User: How can a small helical binder cover the greasy patch on cell division protein ZapE while also suiting the charged residues around its rim?

Target: MSPDPLPGLLRSFCLTTMATIYAETLQQAEQNQWSYRKFLQHLCESEAEDRRQRRVARLLKQSGLPEGKSLGNLDETLLPTKIRRQLPTLLEGGFVERGENLLAFGLPGRGKSHFVAALGRELVLRHGYTVLFTPAFKLVQQLLNAKRALKLEALLKKLDRYAVVCLDDIGYVQQDREEMEVLFTFLAERYERRSVMITSNLVFSKWDQIFKDPLTTMAAIDRLVHHATILEFDGESGRAQKAKARPAA

Starting binder: MSEERRRRNAEAIIRVIERLEKAKNREEYQRVFREAIREVDPPYLIIVLLIFFIVMTAKRRRRR

A model of the two together, with the target as the first chain:
């Protein structure tokens, strides 16, 4: 029979955290002789931090980001030096604000998907960006089904809610003309507005095997790679690199 | 895995790269891509898509 109306009023305004901690915080404030301003500020700051944490949790749940592929689980010493140098800048998130893209190339088992997933997770944790992480073939199927149902524009608009879309393993997309058209339509729609991160098992050395005049073609592609946010996961796999890095003693 | 088929598609992809380097806006990129879809055999279209993604990414950054 405590007729204190304030917790109920706070909940009616959706100030759930304040309502929950109110009585304990009031007792603390009285014991420590807080000013009215300090008491109110503490309640507001607690509510704001809890809301931020709940939003981040919701964004991670909605993202499809794999739980086991975090930055903490990533062995940075196994990353190529060029990628390690770019990581601090990528973590700042400026490329997302500019709608810039990222492409991660490399053979399977080189940590591309882990890196992109870890980066995507940090973009949510640090900056609150909306991220979608999906196998590329799954998105292509959704786009194709939407096109056949005359709902492609609606799906593209729905996907616009994500500041970043990560397409994992683009090489598993079936390579018919209709699938490539919808995937290109998606990429073109996001150009200059929203970011896309793509992982691919295709490496530039394999492109040499396709082209008859590798000097001219590789020079042009190489120049493009050097001027873009394109991450090449070259060299040996993580397991081979760990074995190589072991000291003789 | 025919050597003639590989050569033909490599030459087509080189032409796509050349047109793409000249493209200046979204409409021109779309035109080049539609031409590429007709000229390049299906097994090679993923390479074309990645080239487009690379070029669009590179040109976007140079505008900074």
């Amino acid at each position: 029979m405590s007729p204190d109306p304030l917790p109920g009023l706070l909940r009616s305004f959706c100030l759930t955290t304040m309502a929950t901690i109110y009585a304990e915080t009031l007792q603390q404030a009285e014991q420590n002789q807080w000013s009215y301003r300090k008491f109110l500020q503490h309640l507001c700051e607690s509510e704001a931090e809890d809301r931020r944490q709940r939003r981040v949790a919701r964004l991670l749940k909605q993202s499809g980001l794999p739980e086991g592929k975090s930055l903490g689980n990533l062995d940075e010493t196994l990353l190529p030096t060029k990628i390690r140098r770019q990581l601090p800048t990528l973590l700042e998130g400026g490329f997302v604000e500019r709608g810039e893209n990222l492409l991660a190339f490399g053979l399977p088992g080189r940590g591309k998907s882990h890196f992109v997933a870890a980066l995507g997770r940090e973009l949510v944790l640090r900056h609150g960006y909306t991220v979608l992480f999906t196998p590329a073939f799954k998105l292509v199927q959704q786009l194709l089904n939407a096109k056949r149902a005359l709902k492609l524009e609606a799906l593209l608009k729905k996907l616009d809610r994500y500041a970043v879309v990560c397409l994992d393993d683009i090489g598993y997309v079936q390579q018919d003309r209709e699938e490539m058209e919808v995937l290109f339509t998606f990429l073109a729609e996001r150009y200059e507005r929203r970011s896309v991160m793509i992982t691919s098992n295709l490496v530039f050395s394999k492109w040499d095997q396709i082209f008859k005049d590798p000097l001219t073609t590789m020079a042009a592609i190489d120049r493009l790679v050097h001027h873009a946010t394109i991450l090449e996961f070259d060299g040996e796999s993580g397991r081979a690199q760990k074995a190589k890095a072991r000291p003789a003693a | 895995m025919s050597e003639e088929r590989r050569r033909r598609n490599a030459e087509a992809i080189i032409r796509v790269i050349e047109r793409l380097e000249k493209a200046k806006n979204r409409e021109e990129y779309q035109r080049v891509f539609r031409e590429a879809i007709r000229e390049v055999d299906p097994p090679y279209l993923i390479i074309v898509l990645l080239i487009f993604f690379i070029v669009m990414t590179a040109k976007r950054r140079r505008r900074r």

Model: The starting design lays its hydrophobic third helix across the patch, with the other two helices along the edges. Every structure here, like every gain, loss or neutral effect, is a computational estimate rather than a measurement. Residues numbered up to 64 are the binder's, and higher numbers are ZapE's. Each round starts from the parent sequence, the best design so far.

User: Is complex formation favoured or disfavoured by Arg6Tyr, Ala10Val and Phe53Tyr?

Model: Disfavoured, in the prediction, so the parent sequence stays. Arg6 and Ala10 lie against ZapE's Ile210, while Phe53 sits among Leu103, Leu187, Val196 and Ile198. Burying a hydroxyl there could be costly, but the variant cannot be placed reliably and no substitution is isolated.

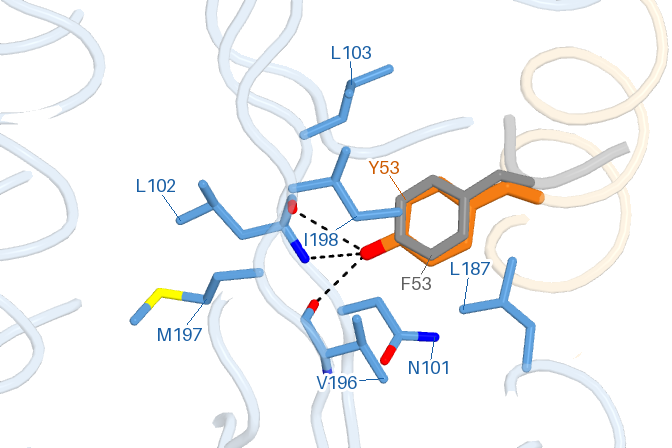
Phe53Tyr is shown near Leu103, Leu187 and Ile198, with the old side chain gray, the new one orange and target residues blue. Only one of the repeated predictions is pictured each time, with dashes for its possible hydrogen bonds; the text counts only contacts that most of the models share.

User: Is the Ile51Val, Arg64Asp variant a stronger or weaker binder than the parent sequence?

Model: Neither; it is predicted to be about on par and is not kept. The smaller valine still reaches Trp207. Losing terminal Arg64 removes both a salt bridge to Glu100 and a like-charge approach to Arg98, effects that may cancel.

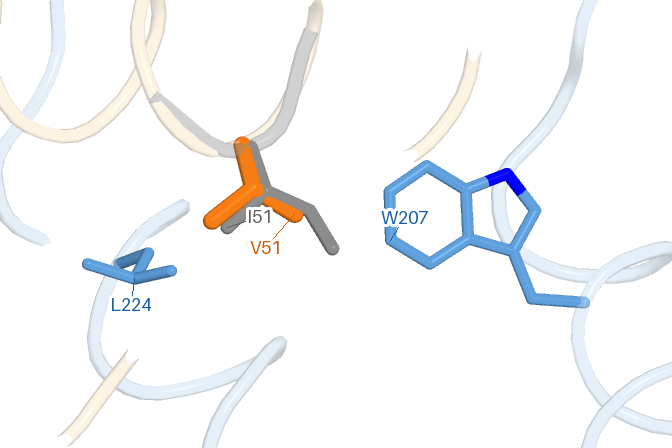
Ile51Val is shown beside target Trp207 and Leu224.

User: Say what Ile37Tyr with Arg64Gly does to the interaction.

Model: Nothing notable; the modelled interaction holds, and the parent sequence stays. In helix 2, Tyr37 leaves Glu181 but keeps the backbone hydrogen bond to Arg177. Gly64 has no steady partner, again suggesting that the terminal arginine contributes little.

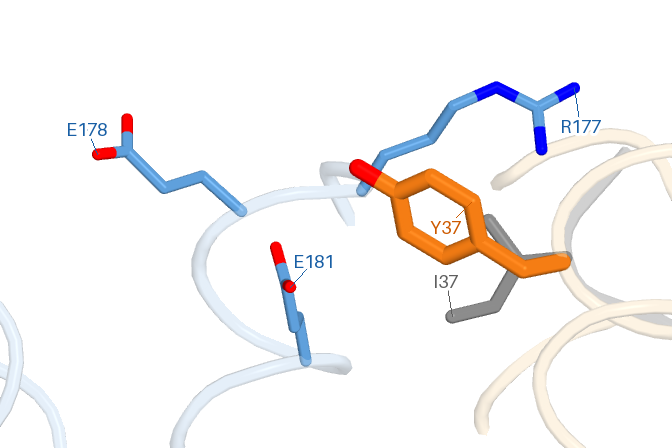
Ile37Tyr is shown near target Arg177 and Glu181.

User: What's the verdict on Arg7Trp with Thr57His?

Model: Unfavourable, with weaker predicted binding, so both are dropped. Arg7 has no steady target contact, whereas Thr57 fits against Asn101 and Ala228. A histidine ring may crowd that spot, though the variant's placement is uncertain and the tryptophan could also matter.

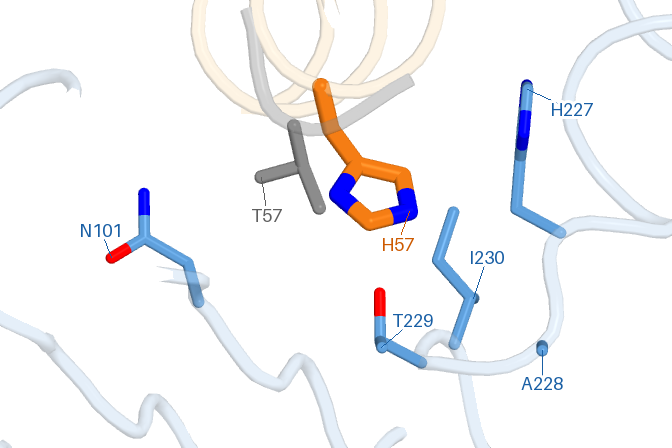
Thr57His is shown near target Asn101 and Ala228.

User: Is Ala10Met likely to hurt the interaction?

Model: No, it is predicted to stay about the same, and is not carried forward. Methionine touches Ile210 and Phe211 just as alanine does. This helix 1 position seems to have room for a long, flexible side chain without rewarding it.

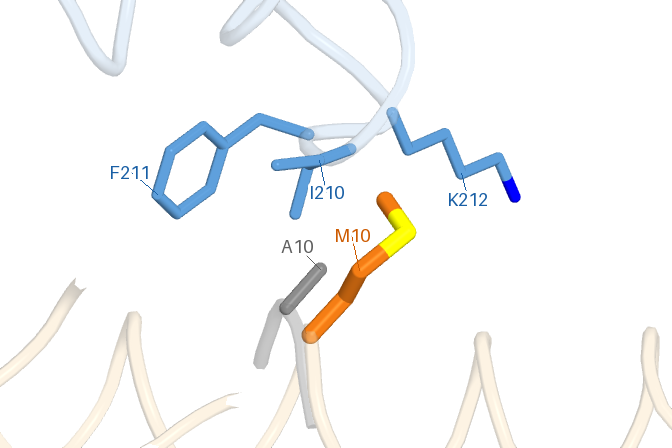
Ala10Met is shown beside target Ile210 and Phe211.

User: Does the Leu49Ile, Ile51Met variant lose affinity?

Model: No, computed affinity is preserved, and the parent sequence stays. Ile49 keeps Met180, Leu183 and Phe184 but loses Ile170 and Leu187, while Met51 still meets Trp207. Both helix 3 positions appear to accept hydrophobic side chains of similar size.

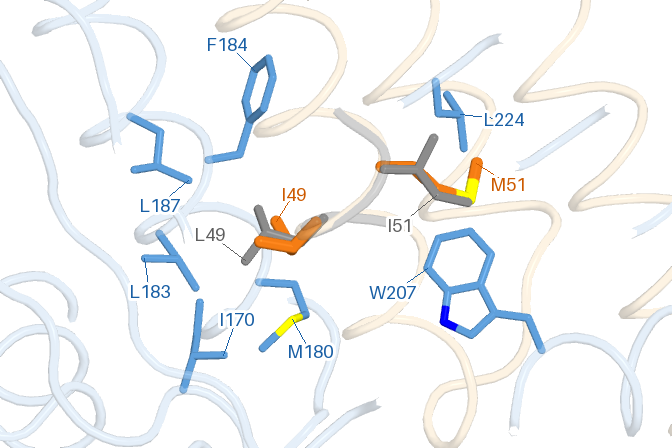
Leu49Ile and Ile51Met are shown with target Met180, Phe184 and Trp207.

User: Is complex formation favoured or disfavoured by Leu49Met with Ala58Leu?

Model: Neither; predicted formation is unaffected, and the pair is not kept. Met49 retains most of leucine's neighbours. Leu58 reaches Leu224 and His227 instead of Ala228, but Arg61 loses its hydrogen bond to Thr229, perhaps offsetting the new packing.

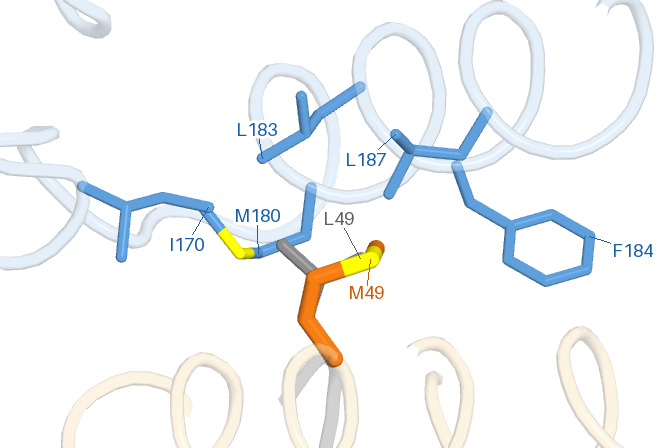
Leu49Met is shown among target Met180, Leu183, Phe184 and Leu187.

User: Is the Arg26Pro, Arg61Lys variant a stronger or weaker binder?

Model: Stronger, as modelled, and it becomes the parent sequence. In helix 2, Pro26 trades a salt bridge to Glu189 for packing against Tyr191, whose aromatic ring can suit proline. Lys61 meets His227 instead of Ala228 and Thr229. Elsewhere, Met56 reaches Leu187. Either substitution could account for the gain.

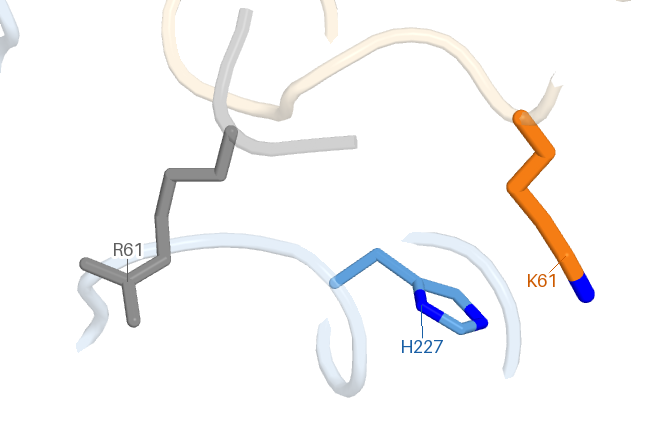
Arg61Lys is shown near target His227, with the old binder laid onto the new pose.

User: Say what Leu45Asn with Leu49Tyr does to the interaction.

Model: It greatly loosens the predicted interaction, so both are discarded. Leu45 rests against Arg177 and Met180, and Leu49 against Met180, Leu183, Phe184 and Leu187. No dependable structure emerges for the variant, but polar groups and a bulky ring plausibly disrupt this hydrophobic seam.

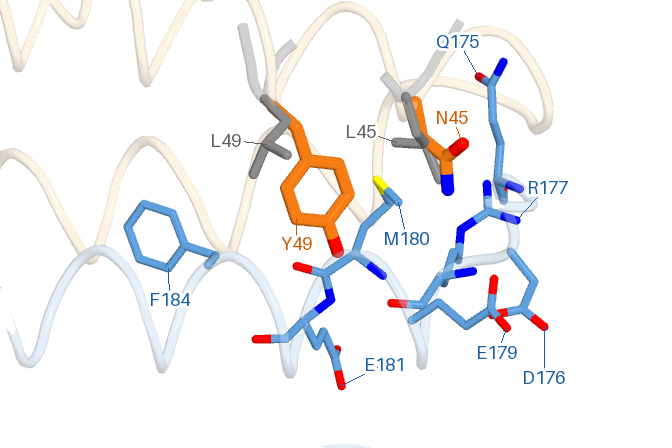
Leu45Asn and Leu49Tyr are shown near target Arg177, Met180 and Phe184, with the variant laid onto the earlier design's pose.

User: What's the verdict on Thr57Ser?

Model: Favourable: predicted binding improves, and Ser57 joins the parent sequence. It gives up threonine's contact with Ala228 and forms a hydrogen bond to Asn101. Removing the methyl group may let the hydroxyl orient better, and a tight site would also fit the earlier histidine result.

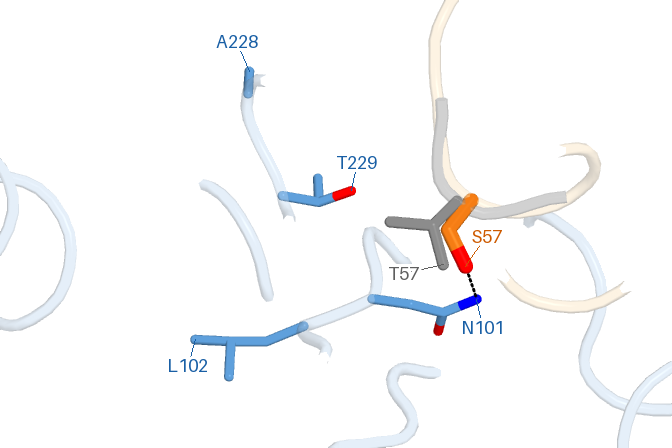
Thr57Ser is shown beside target Asn101 and Ala228.

User: Are Ala10Gly, Glu27Arg and Pro43Glu likely to hurt the interaction?

Model: No, they are predicted to help, and all three are kept. Gly10 makes a backbone-to-backbone hydrogen bond with Ile210, perhaps because it can approach more closely. Pro43 only grazes Gln175, whereas Glu43 bonds to it through the backbone, possibly using the amide hydrogen that proline lacks. Position 27 has no steady contact either way, and Glu11 gains a salt bridge to Lys212. The credit cannot be divided.

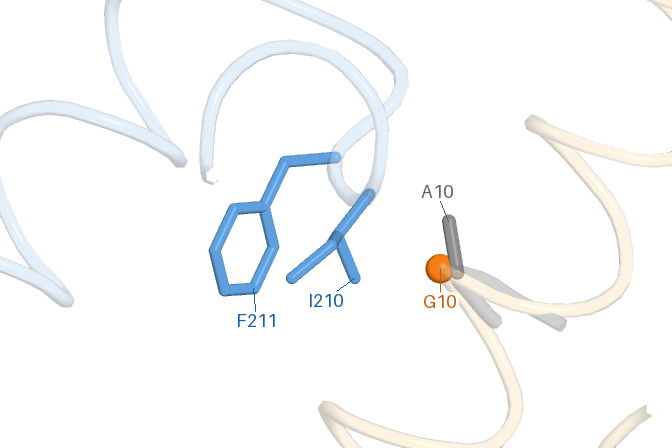
Ala10Gly is shown beside target Ile210 and Phe211.

User: Does the Gln30Val, Arg34Asn, Arg38Asp variant lose affinity?

Model: Yes, computed affinity falls, so the parent sequence stays. Val30 still touches Phe184, but Asn34 loses the salt bridge to Glu181. Asp38 forms a new one with Arg177, which apparently does not make up for the combined changes.

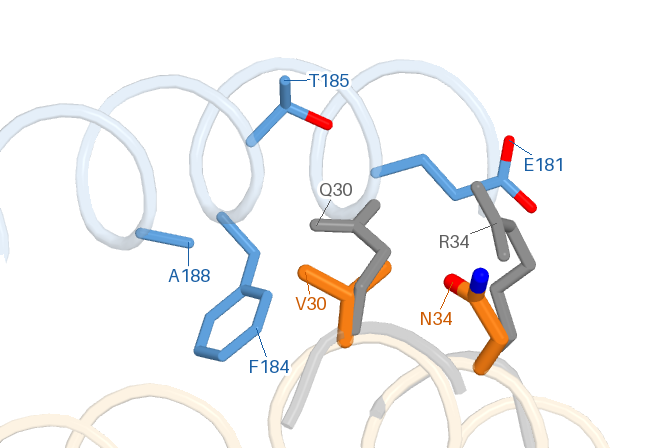
Gln30Val and Arg34Asn are shown near target Glu181 and Phe184.

User: Is complex formation favoured or disfavoured by Phe33Leu?

Model: Strongly disfavoured in the prediction, so Phe33 stays. Its ring spans Met180 and Phe184, whereas leucine reaches only Phe184. Along helix 2, Pro26 also loses Tyr191 and Gln30 loses Phe184. Other contacts form, yet this lone substitution suggests that the broad aromatic face helps seat the helix.

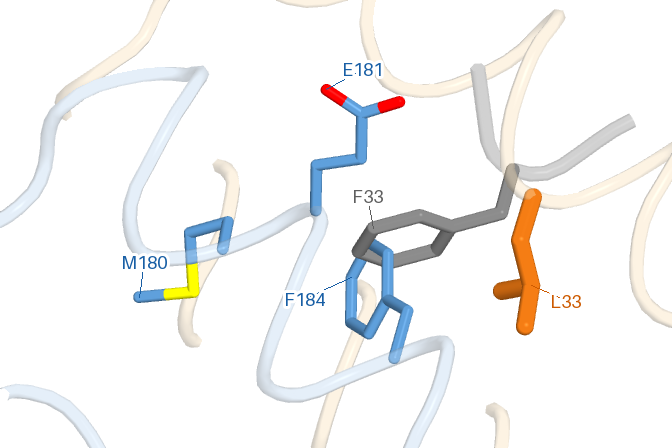
Phe33Leu is shown beside target Met180 and Phe184.

User: Is the Glu21Met, Ile37Leu, Arg62Met variant a stronger or weaker binder?

Model: Stronger, by prediction, and it is the new parent sequence. Met21 exchanges a salt bridge to Arg223 for contact with Leu224. Leu37 adds Glu181 but loses the backbone bond to Arg177, and Met62 settles against His227, which arginine only brushes. Ile54 also gains Phe204 and Trp207. Broader nonpolar packing may explain the joint gain.

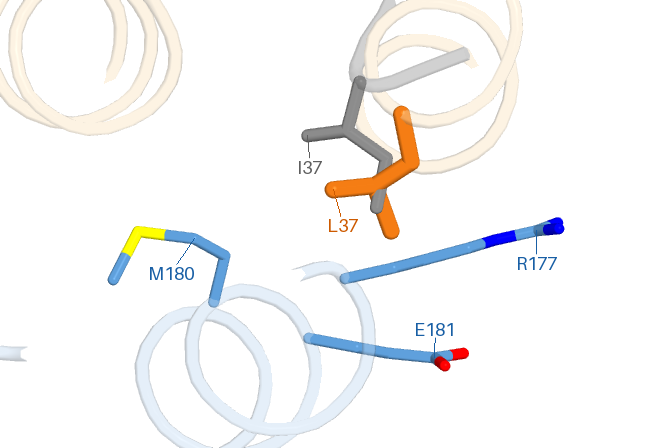
Ile37Leu is shown near target Arg177 and Glu181.

User: Say what Leu37Phe, Lys61Met and Arg63Gly do to the interaction.

Model: They loosen the modelled interaction sharply and are dropped. Phe37 keeps leucine's neighbours, but Met61 loses the hydrogen bond to Thr229 and Gly63 loses the salt bridge to Glu192. Those polar links may anchor the end of helix 3, which glycine could also fray, though the causes cannot be separated.

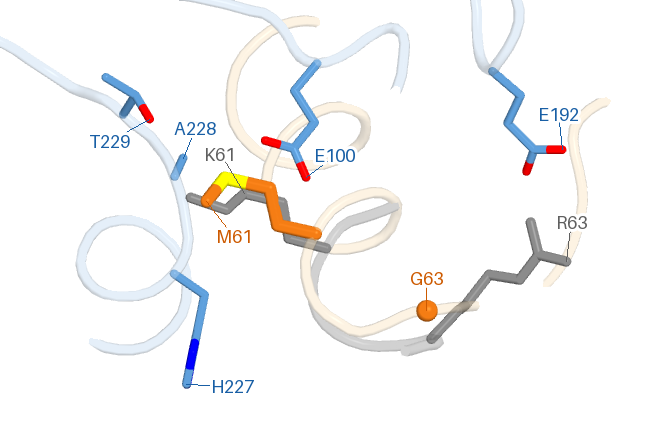
Lys61Met and Arg63Gly are shown with target Glu100, Glu192 and Thr229.

User: What's the verdict on Glu43Lys with Phe53Trp?

Model: Very unfavourable, with much weaker predicted binding, so neither is kept. Lys43 retains the backbone bond to Gln175. Trp53 occupies phenylalanine's pocket, but Leu50 loses Leu202 and Ile54 loses Phe204. The larger ring may displace the helix, although the charge reversal at 43 could contribute.

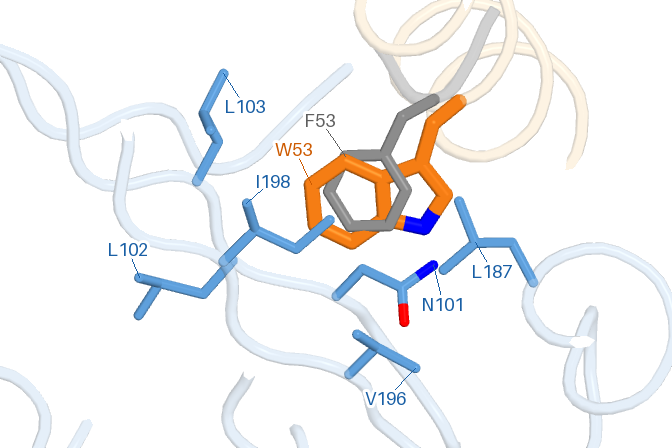
Phe53Trp is shown among target Leu103, Leu187, Val196 and Ile198.

User: Is Arg60Ala likely to hurt the interaction?

Model: No, it is expected to help, and it enters the parent sequence. Alanine still lies against Tyr191 and Glu192, while the hydrogen bond to Arg98's backbone disappears. Farther off, Ile17 gains Thr217 and Ile54 loses Phe204. These contacts do not clearly explain the gain; alanine's helix preference and lack of side-chain flexibility may contribute.

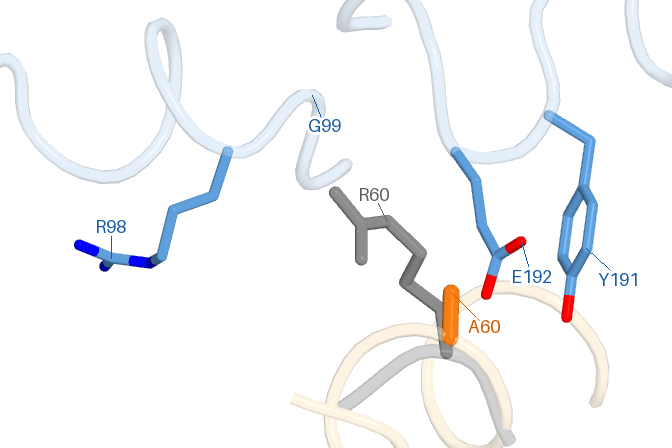
Arg60Ala is shown near target Arg98, Tyr191 and Glu192.

User: Does the Tyr44Phe, Leu45Glu, Leu50Tyr variant lose affinity?

Model: Yes, a great deal of predicted affinity is lost, and the parent sequence stays. Phe44 reaches Ile210 and Phe211, Glu45 pairs with Arg177, and Tyr50 hydrogen-bonds to Ser200. However, helix 1 loses contact with Thr217, Ile221 and Leu224. The new bonds may not repay the cost of stripping water from polar groups and fitting a larger ring near Ile170 and Leu202.

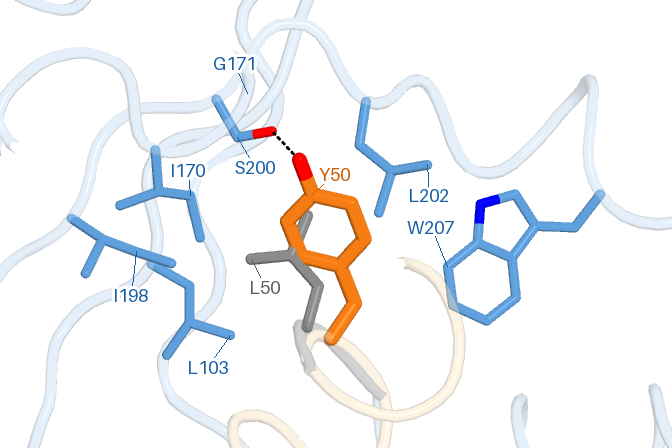
Leu50Tyr is shown among target Ile170, Ser200, Leu202 and Trp207.

User: Which design comes out best overall?

Model: The one carrying Ala10Gly, Glu21Met, Arg26Pro, Glu27Arg, Ile37Leu, Pro43Glu, Thr57Ser, Arg60Ala, Arg61Lys and Arg62Met. It is predicted to bind far better than the start, with a confidently modelled interface.

Final binder: MSEERRRRNGEAIIRVIERLMKAKNPREYQRVFREALREVDPEYLIIVLLIFFIVMSAKAKMRR

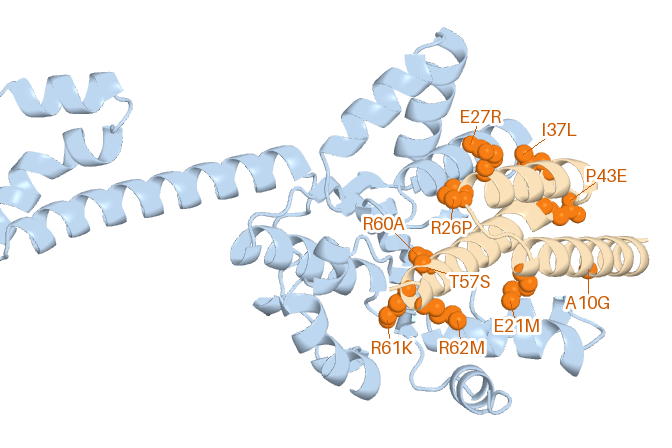
The final complex is shown with the target pale blue, the binder pale orange and side chains that differ from the start as orange spheres.

User: What does this target want from a binder?

Model: The predictions favour a closely fitting hydrophobic face on helix 3. Leu45, Ile46, Leu49, Leu50 and Ile54 supply aliphatic packing, and Phe53 fills the pocket lined by ZapE's Leu103, Leu187, Val196 and Ile198. Positions 49 and 51 tolerate similar nonpolar side chains. On helix 2, the clearest preference is for phenylalanine over leucine at 33, across Met180 and Phe184.

Around that core, they favour small side chains: serine at 57, bonding to Asn101, and alanine at 60. Grouped substitutions give less direct support to glycine at 10, a backbone bond from 43 to Gln175, nonpolar residues at 21, 26 and 62, and keeping the polar links of Arg34, Lys61 and Arg63.

They disfavour shrinking Phe33, along with combinations that put polar residues at 45, tyrosine at 49 or 50, larger rings at 53, or histidine at 57. A new salt bridge or hydrogen bond does not by itself signal better predicted binding, especially when hydrophobic packing is lost alongside it.